Substitutions in a minibinder against a DUF2493 domain-containing protein

The starting design was a 67-residue minibinder that laid its third strand alongside a strand of its target, a DUF2493 domain-containing protein. All structures and binding effects here were predicted rather than measured, and may be mistaken.

Target sequence: MGRTTMTGSEVLQQLAGKDLNNDGKVINLVICGNSKFYDYGFLEDELDTWVKYNGYPDVVILGGASGVDYLAERWADNNNIPLAIFTEAWDAPRPSKAEDTGRPEAVADLGQRMIKHATHMLAFPGPDSVWTKRMEAVAHSDGVPVVSVPLPME

Starting design: MRLYIAVDGVVSPVEMSESEYYRLLEALPGREPIIRLNPNTIILTREQARKLRRAFPGKEIRIPGER

Predicted complex (target, then binder):
């Protein structure tokens, strides 16, 4: 690992084209899911199973949210997998204008950016998950295979 | 934790608590992804680094060509 002189997007573009773990595959895995789910053991078991059938990701692509995103970040760290973290476009408060459609294009654009370099997607929706379902739709639209694992939540 | 913040090839070692790290993720814009490489190296754009300086004024983060 050397110094970088590139933007985050340029680094991701380079990583996305490489078989970093030398398994003969290029796997760029988007993981997203419910922001209130914190059972690491469940997530680890599902990710380990996914890896058993597909191989280790060369990069894990996340939205930087809480819950599943947090757990997936820890899983990637524990497995020494590089991360690309797209923080949500609304990390600032919504505008004082009360209509909360103020960032839907940013949310849609964020999903497209995350999927742009993806080879696979693994989704963990909860019962009321809206963003996770929208991400699944973006992946389908772009021809990215999706495995969706509903979370054991009530 | 010890993080290594890289901006245009210049690396700044920074000590952050876990809570500070999650504040970092929430403080940065979503337009450029934050790239994390092993170990604990975070690659930021100049714009991201400027936001990080504002959010954490006590951390020494160098941006080439800026004071």
């Amino acid at each position: 690992m050397g110094r970088t002189t590139m933007t985050g997007s340029e680094v991701l573009q380079q990583l996305a084209g490489k078989d970093l773990n030398n398994d003969g595959k290029v796997i760029n895995l988007v993981i997203c899911g419910n922001s209130k789910f914190y059972d690491y053991g469940f997530l680890e078991d599902e990710l380990d199973t996914w890896v058993k059938y597909n191989g280790y990701p060369d990069v894990v692509i996340l939205g930087g949210a809480s819950g599943v995103d947090y757990l997936a970040e820890r899983w990637a760290d524990n497995n020494n997998i590089p991360l690309a973290i797209f923080t949500e476009a609304w990390d600032a408060p919504r505008p004082s204008k009360a209509e909360d459609t103020g960032r839907p294009e940013a949310v849609a654009d964020l999903g497209q950016r995350m999927i742009k370099h993806a080879t696979h997607m693994l989704a963990f929706p909860g019962p009321d998950s809206v963003w996770t379902k929208r991400m699944e739709a973006v992946a389908h639209s772009d021809g990215v295979p999706v495995v969706s694992v509903p979370l054991p939540m009530e | 934790m010890r993080l290594y913040i890289a901006v245009d090839g210049v690396v700044s070692p920074v000590e952050m608590s876990e809570s500070e790290y999650y504040r970092l993720l929430e403080a940065l814009p979503g337009r450029e992804p934050i790239i994390r490489l092993n170990p604990n190296t975070i690659i930021l754009t100049r714009e991201q680094a400027r936001k990080l300086r504002r959010a954490f004024p006590g951390k020494e983060i160098r941006i080439p060509g800026e004071r």

Binder I34 and R36 made backbone hydrogen bonds with target I85 and L83. Between them, binder I35 rested against target G8, V11, L12 and A84. The binder's preceding loop reached target T7, S9, F86 and R113, while its first helix faced target Y70 and E73. Below, residues belong to the binder unless assigned to the target.

1. Y21->R with E32->N ranked far worse than the starting design, which remained the incumbent. Y21 had packed against and hydrogen-bonded to target E73, and E32 had hydrogen-bonded to target S9. The candidate could not be placed reliably, so the costs of losing the ring and the carboxylate could not be separated.

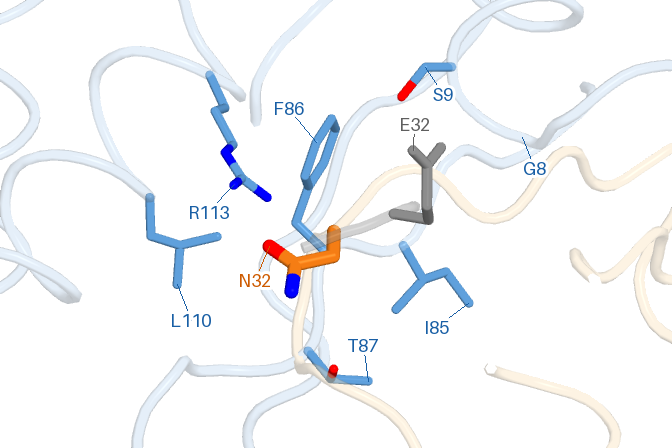
E32->N overlaid on the earlier pose near target S9 and R113, with the old side chain gray, the new one orange and target residues blue. Each close-up shows one of several predicted models, with close polar atoms joined by dashes; the text counts only contacts that most of the models share.

2. R31->K with R36->K was predicted to be highly deleterious. R31 had lain against target R113, and R36 had formed salt bridges with target E73 and D77. Both substitutions preserved charge while removing a flat guanidinium group, but no dependable binding geometry emerged to show which mattered.

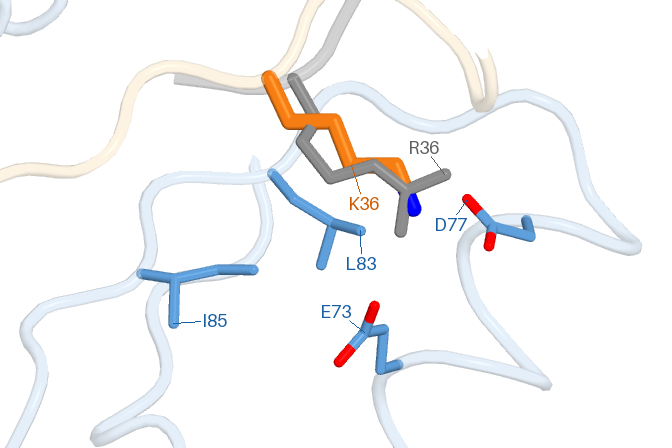
R36->K superimposed on the earlier pose, with target E73, D77 and L83.

3. E32->T with N38->V greatly reduced predicted binding. E32 had reached target T7 and S9, and N38 had hydrogen-bonded to the backbone of target N80. Threonine may have been too short, and valine has no polar side chain, but the candidate's placement was too uncertain to test either idea.

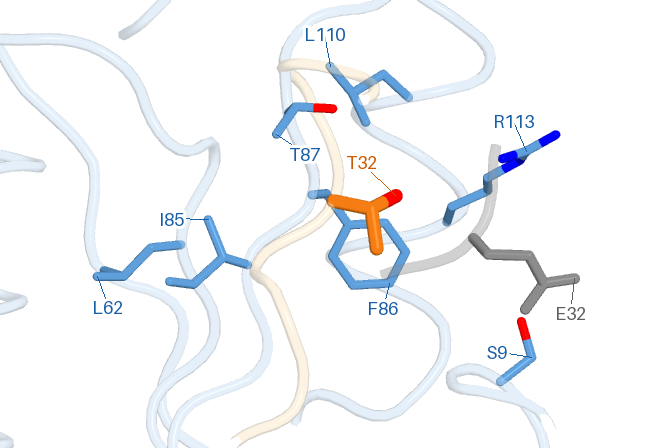
E32->T laid onto the earlier pose, near target S9, F86 and R113.

4. I34->L was predicted to be neutral and was not kept. Leucine preserved the pairing with target I85, as expected of a backbone interaction. New contacts from the first helix to target P93 and R94 brought no net benefit.

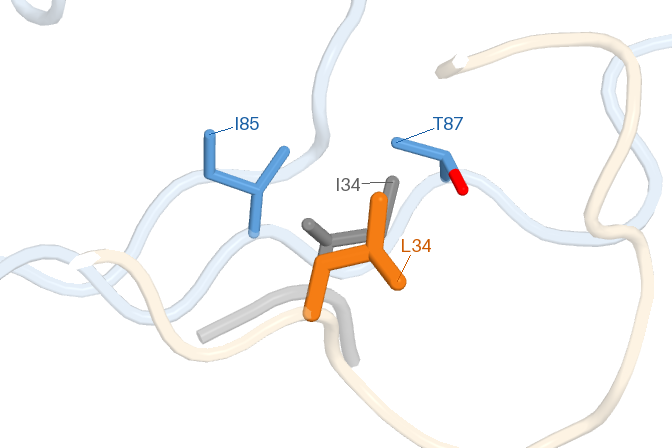
I34->L beside target I85 and T87.

5. P29->A ranked far better, and this candidate became the incumbent. Proline had only grazed target T87, whereas alanine packed against it. E18 gained a salt bridge and Y22 a hydrogen bond to target R74, although L37 and N38 lost some packing. Removing proline's backbone constraint plausibly let the loop settle more closely.

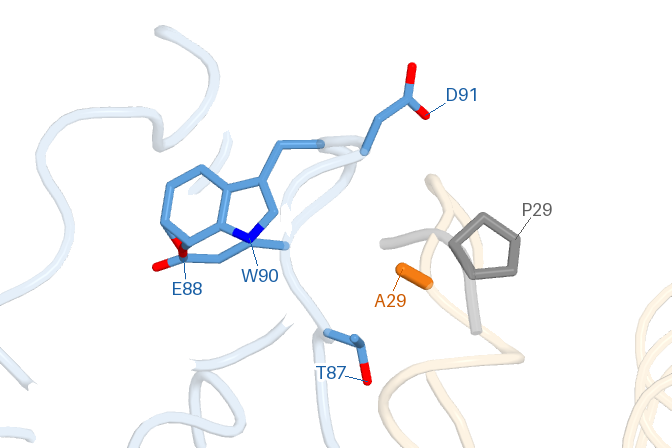
P29->A with target T87, E88 and W90.

6. Y22->T was expected to give a much weaker binder. Tyrosine had rested on target Y70 and hydrogen-bonded to target E73 and R74. With threonine, no convincing complex formed, suggesting that a short side chain could not replace the ring's surface and reach, despite also carrying a hydroxyl.

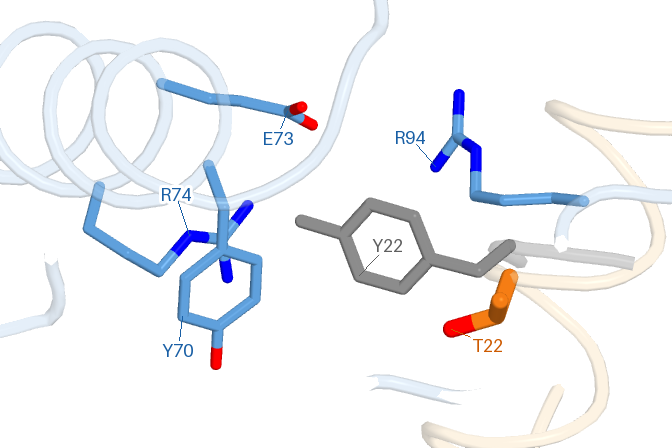
Y22->T overlaid on the earlier pose, facing target Y70, E73 and R74.

7. E26->D left predicted binding unchanged, and the incumbent stood. Aspartate formed a salt bridge with target R94, which glutamate had scarcely met. The bridge from E18 to target R74 disappeared, so one charge pair may simply have replaced another.

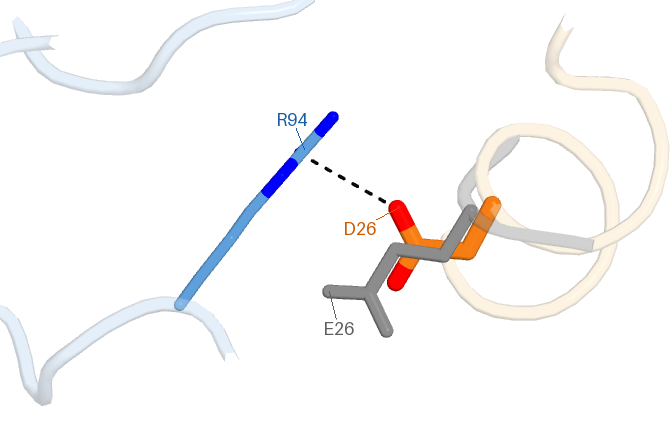
E26->D next to target R94.

8. Y22->I with A29->R ranked worse. Isoleucine kept none of tyrosine's steady contacts, and arginine exchanged alanine's packing on target T87 for glancing contact with target T87, E88 and W90. Either loss could have been responsible.

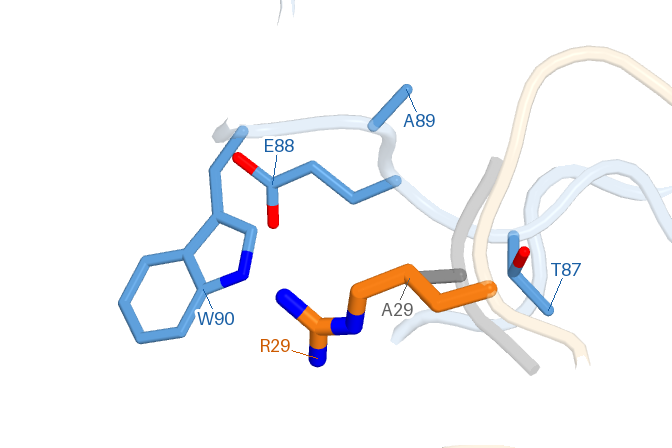
A29->R near target T87, E88 and W90.

9. E32->D with R36->G was predicted to be very harmful. Aspartate shortened the side chain that had reached target S9, while glycine removed the charge facing target E73 and D77 and probably loosened the strand. The binder's position became uncertain, and neither effect was isolated.

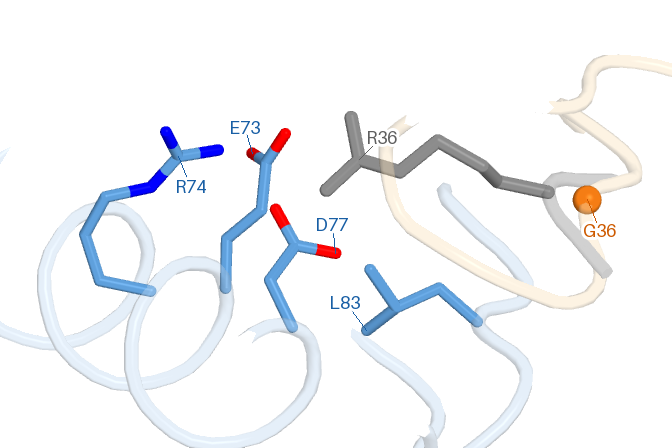
R36->G mapped onto the earlier pose, with target E73, D77 and L83.

10. I43->V was predicted to be harmless but was not adopted. One carbon smaller, valine only brushed target V11, where isoleucine had packed. That contact apparently contributed little.

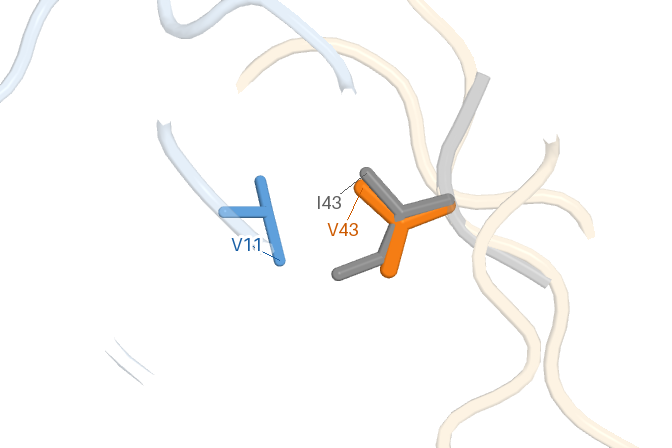
I43->V opposite target V11.

11. D8->Q ranked level with the incumbent, which was retained. Aspartate had leaned on target T5, whereas the longer glutamine met target T4 and hydrogen-bonded to its backbone. The bonds from E18 and Y22 to target R74 were lost without an overall penalty.

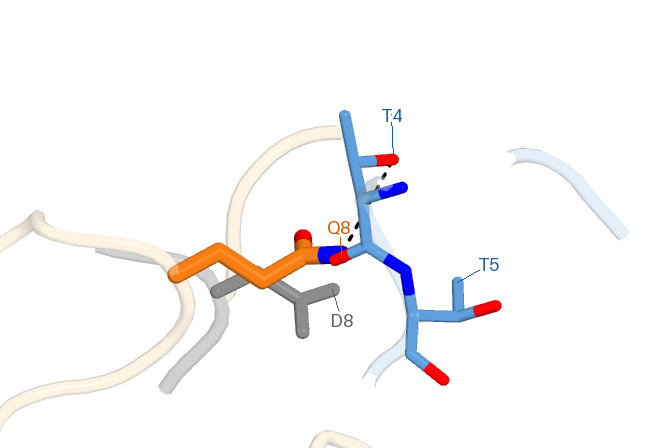
D8->Q alongside target T4 and T5.

12. L25->V was predicted to be neutral and was set aside. Both side chains made only marginal contact with target T87, which may explain the tolerance. Elsewhere, bonds to target R74 gave way, while the G30 backbone bonded to target T87 and L37 met target L15.

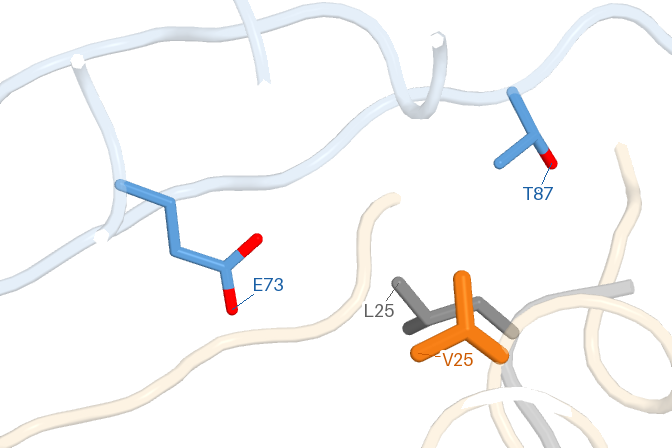
L25->V with target E73 and T87.

13. L37->R reduced predicted binding. Leucine had lightly touched target L15 and P82, and arginine packed more fully against target L15. However, a charged group probably suited that nonpolar surface poorly, and other contacts were lost, including P39 against target D77.

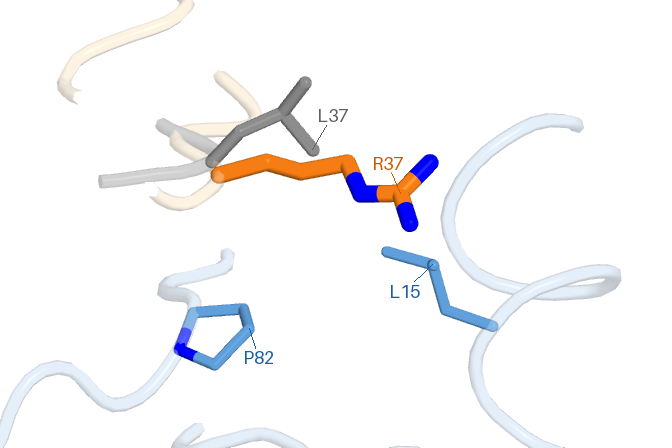
L37->R near target L15 and P82.

14. P33->M ranked far worse. Methionine retained proline's contacts with target G8, S9 and F86 and added target L12, but E18 and Y21 lost contacts with the helix bearing target Y70 and E73. The compact, rigid proline may have held the loop in a shape that let both regions fit at once.

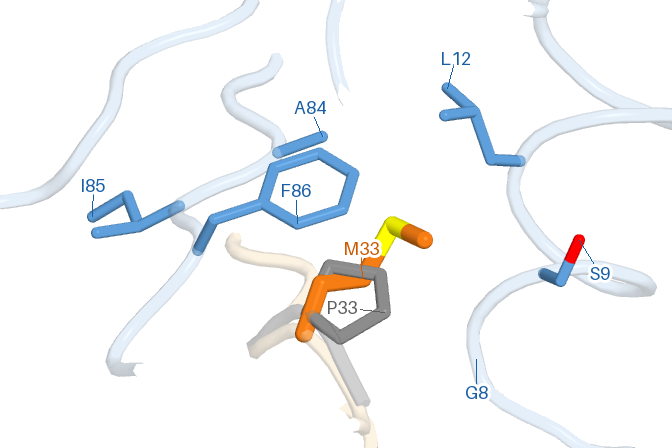
P33->M among target G8, S9, L12 and F86.

15. L24->M with T45->S improved predicted binding, and both were carried forward. Position 24 had no steady target contact before or after, and serine only skimmed target M6 and T7, where threonine had packed against the latter. E32 gained a hydrogen bond to target T7, and L37 settled against target L15. A small repositioning may have helped, but neither substitution could be credited alone.

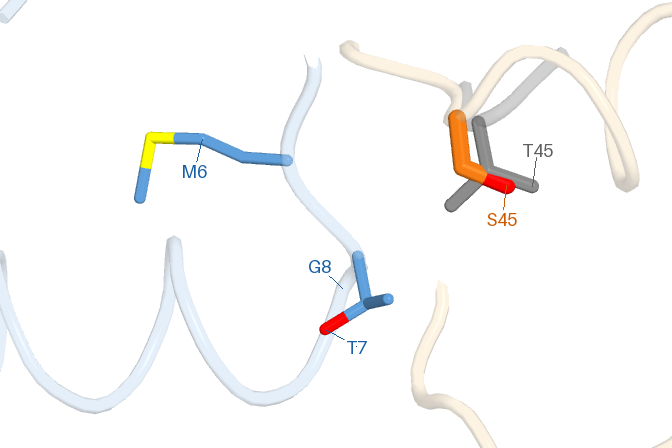
T45->S beside target M6, T7 and G8.

16. R36->K was predicted to be beneficial and joined the incumbent. Lysine kept the salt bridges to target E73 and D77 and the backbone pairing with target L83, but no longer lay close to the positive target R74. Less repulsion plausibly outweighed the hydrogen bonds lost by E18 and R46. This cast suspicion on R31->K in candidate 2, although the surrounding sequence had since changed.

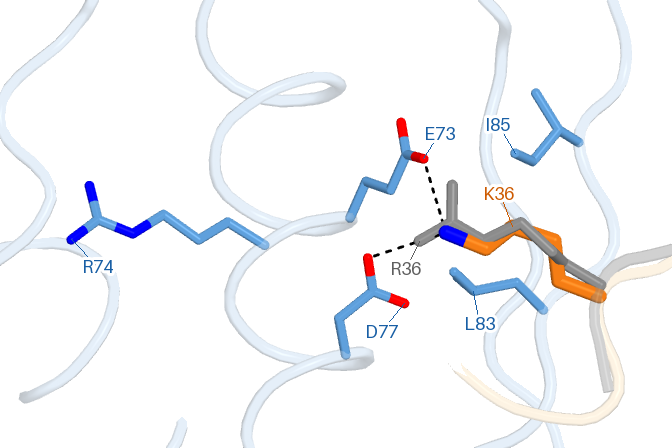
R36->K with target E73, R74, D77 and L83.

17. P39->Y was expected to yield a weaker binder. Proline had sat against target D77, whereas tyrosine found no lasting contact, and I43 lost its packing on target V11. The larger residue may have reshaped a loop that proline had held in place.

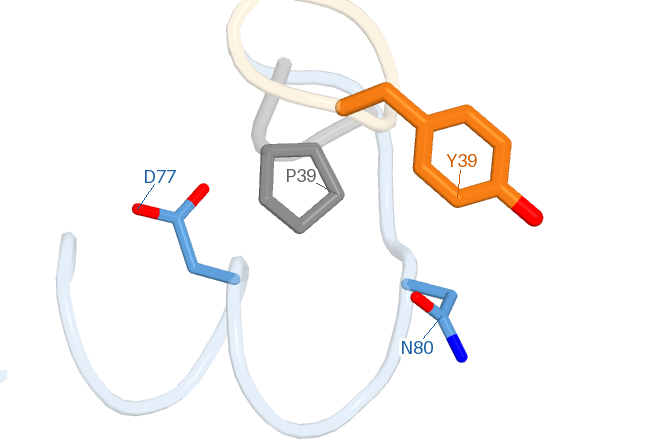
P39->Y near target D77 and N80.

18. D8->S left predicted binding unchanged and was not retained. Aspartate had packed against target T4 and T5, while serine hardly reached the latter. Together with the glutamine candidate, this suggested a permissive edge of the interface.

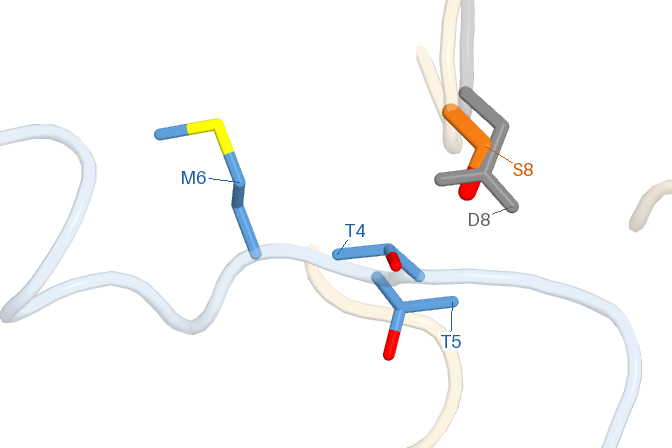
D8->S next to target T4, T5 and M6.

19. I35->K with R46->M was predicted to be strongly deleterious. I35 had occupied the nonpolar patch around target V11, L12 and A84, and R46 had rested on target T5. Burying a lysine charge seemed the likelier problem, but the candidate had no reliable placement and neither substitution was tried alone.

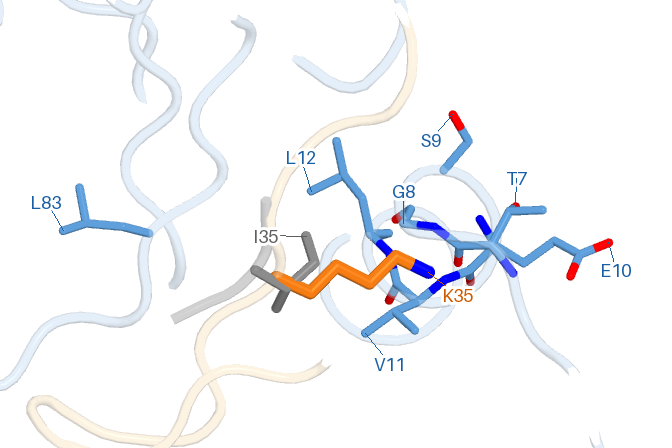
I35->K superimposed on the earlier pose, among target G8, V11 and L12.

The best design was candidate 16, which carried L24->M, P29->A, R36->K and T45->S. It ranked far better than the start, and its interface was predicted with confidence.

Final design: MRLYIAVDGVVSPVEMSESEYYRMLEALAGREPIIKLNPNTIILSREQARKLRRAFPGKEIRIPGER

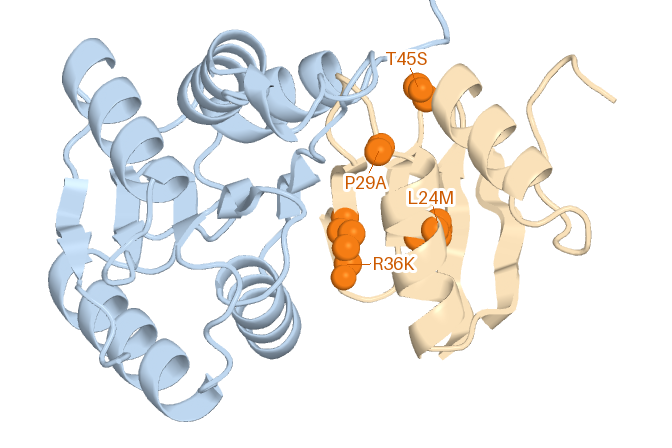
The whole final complex, with the target pale blue, the binder pale orange and side chains that differ from the start as orange spheres.

For this target, the predictions favored a binder strand paired through positions 34 and 36 with target I85 and L83. Its preferred side chains were nonpolar at 35 and 37, facing target V11, L12 and L15, and positive at 36, where lysine served target E73 and D77 without crowding target R74. They also favored tyrosines at 21 and 22 against target E73 and Y70, a small alanine at 29 against target T87, and prolines at 33 and 39. R31 and E32 were best left against target R113 and S9, although the evidence for them, as for Y21 and I35, came only from paired substitutions.

Positions 8, 25, 26, 34 and 43 tolerated the changes tried. The predictions argued against removing the ring at 22, putting charge on the nonpolar patch, or replacing the prolines at 33 and 39 with bulky residues.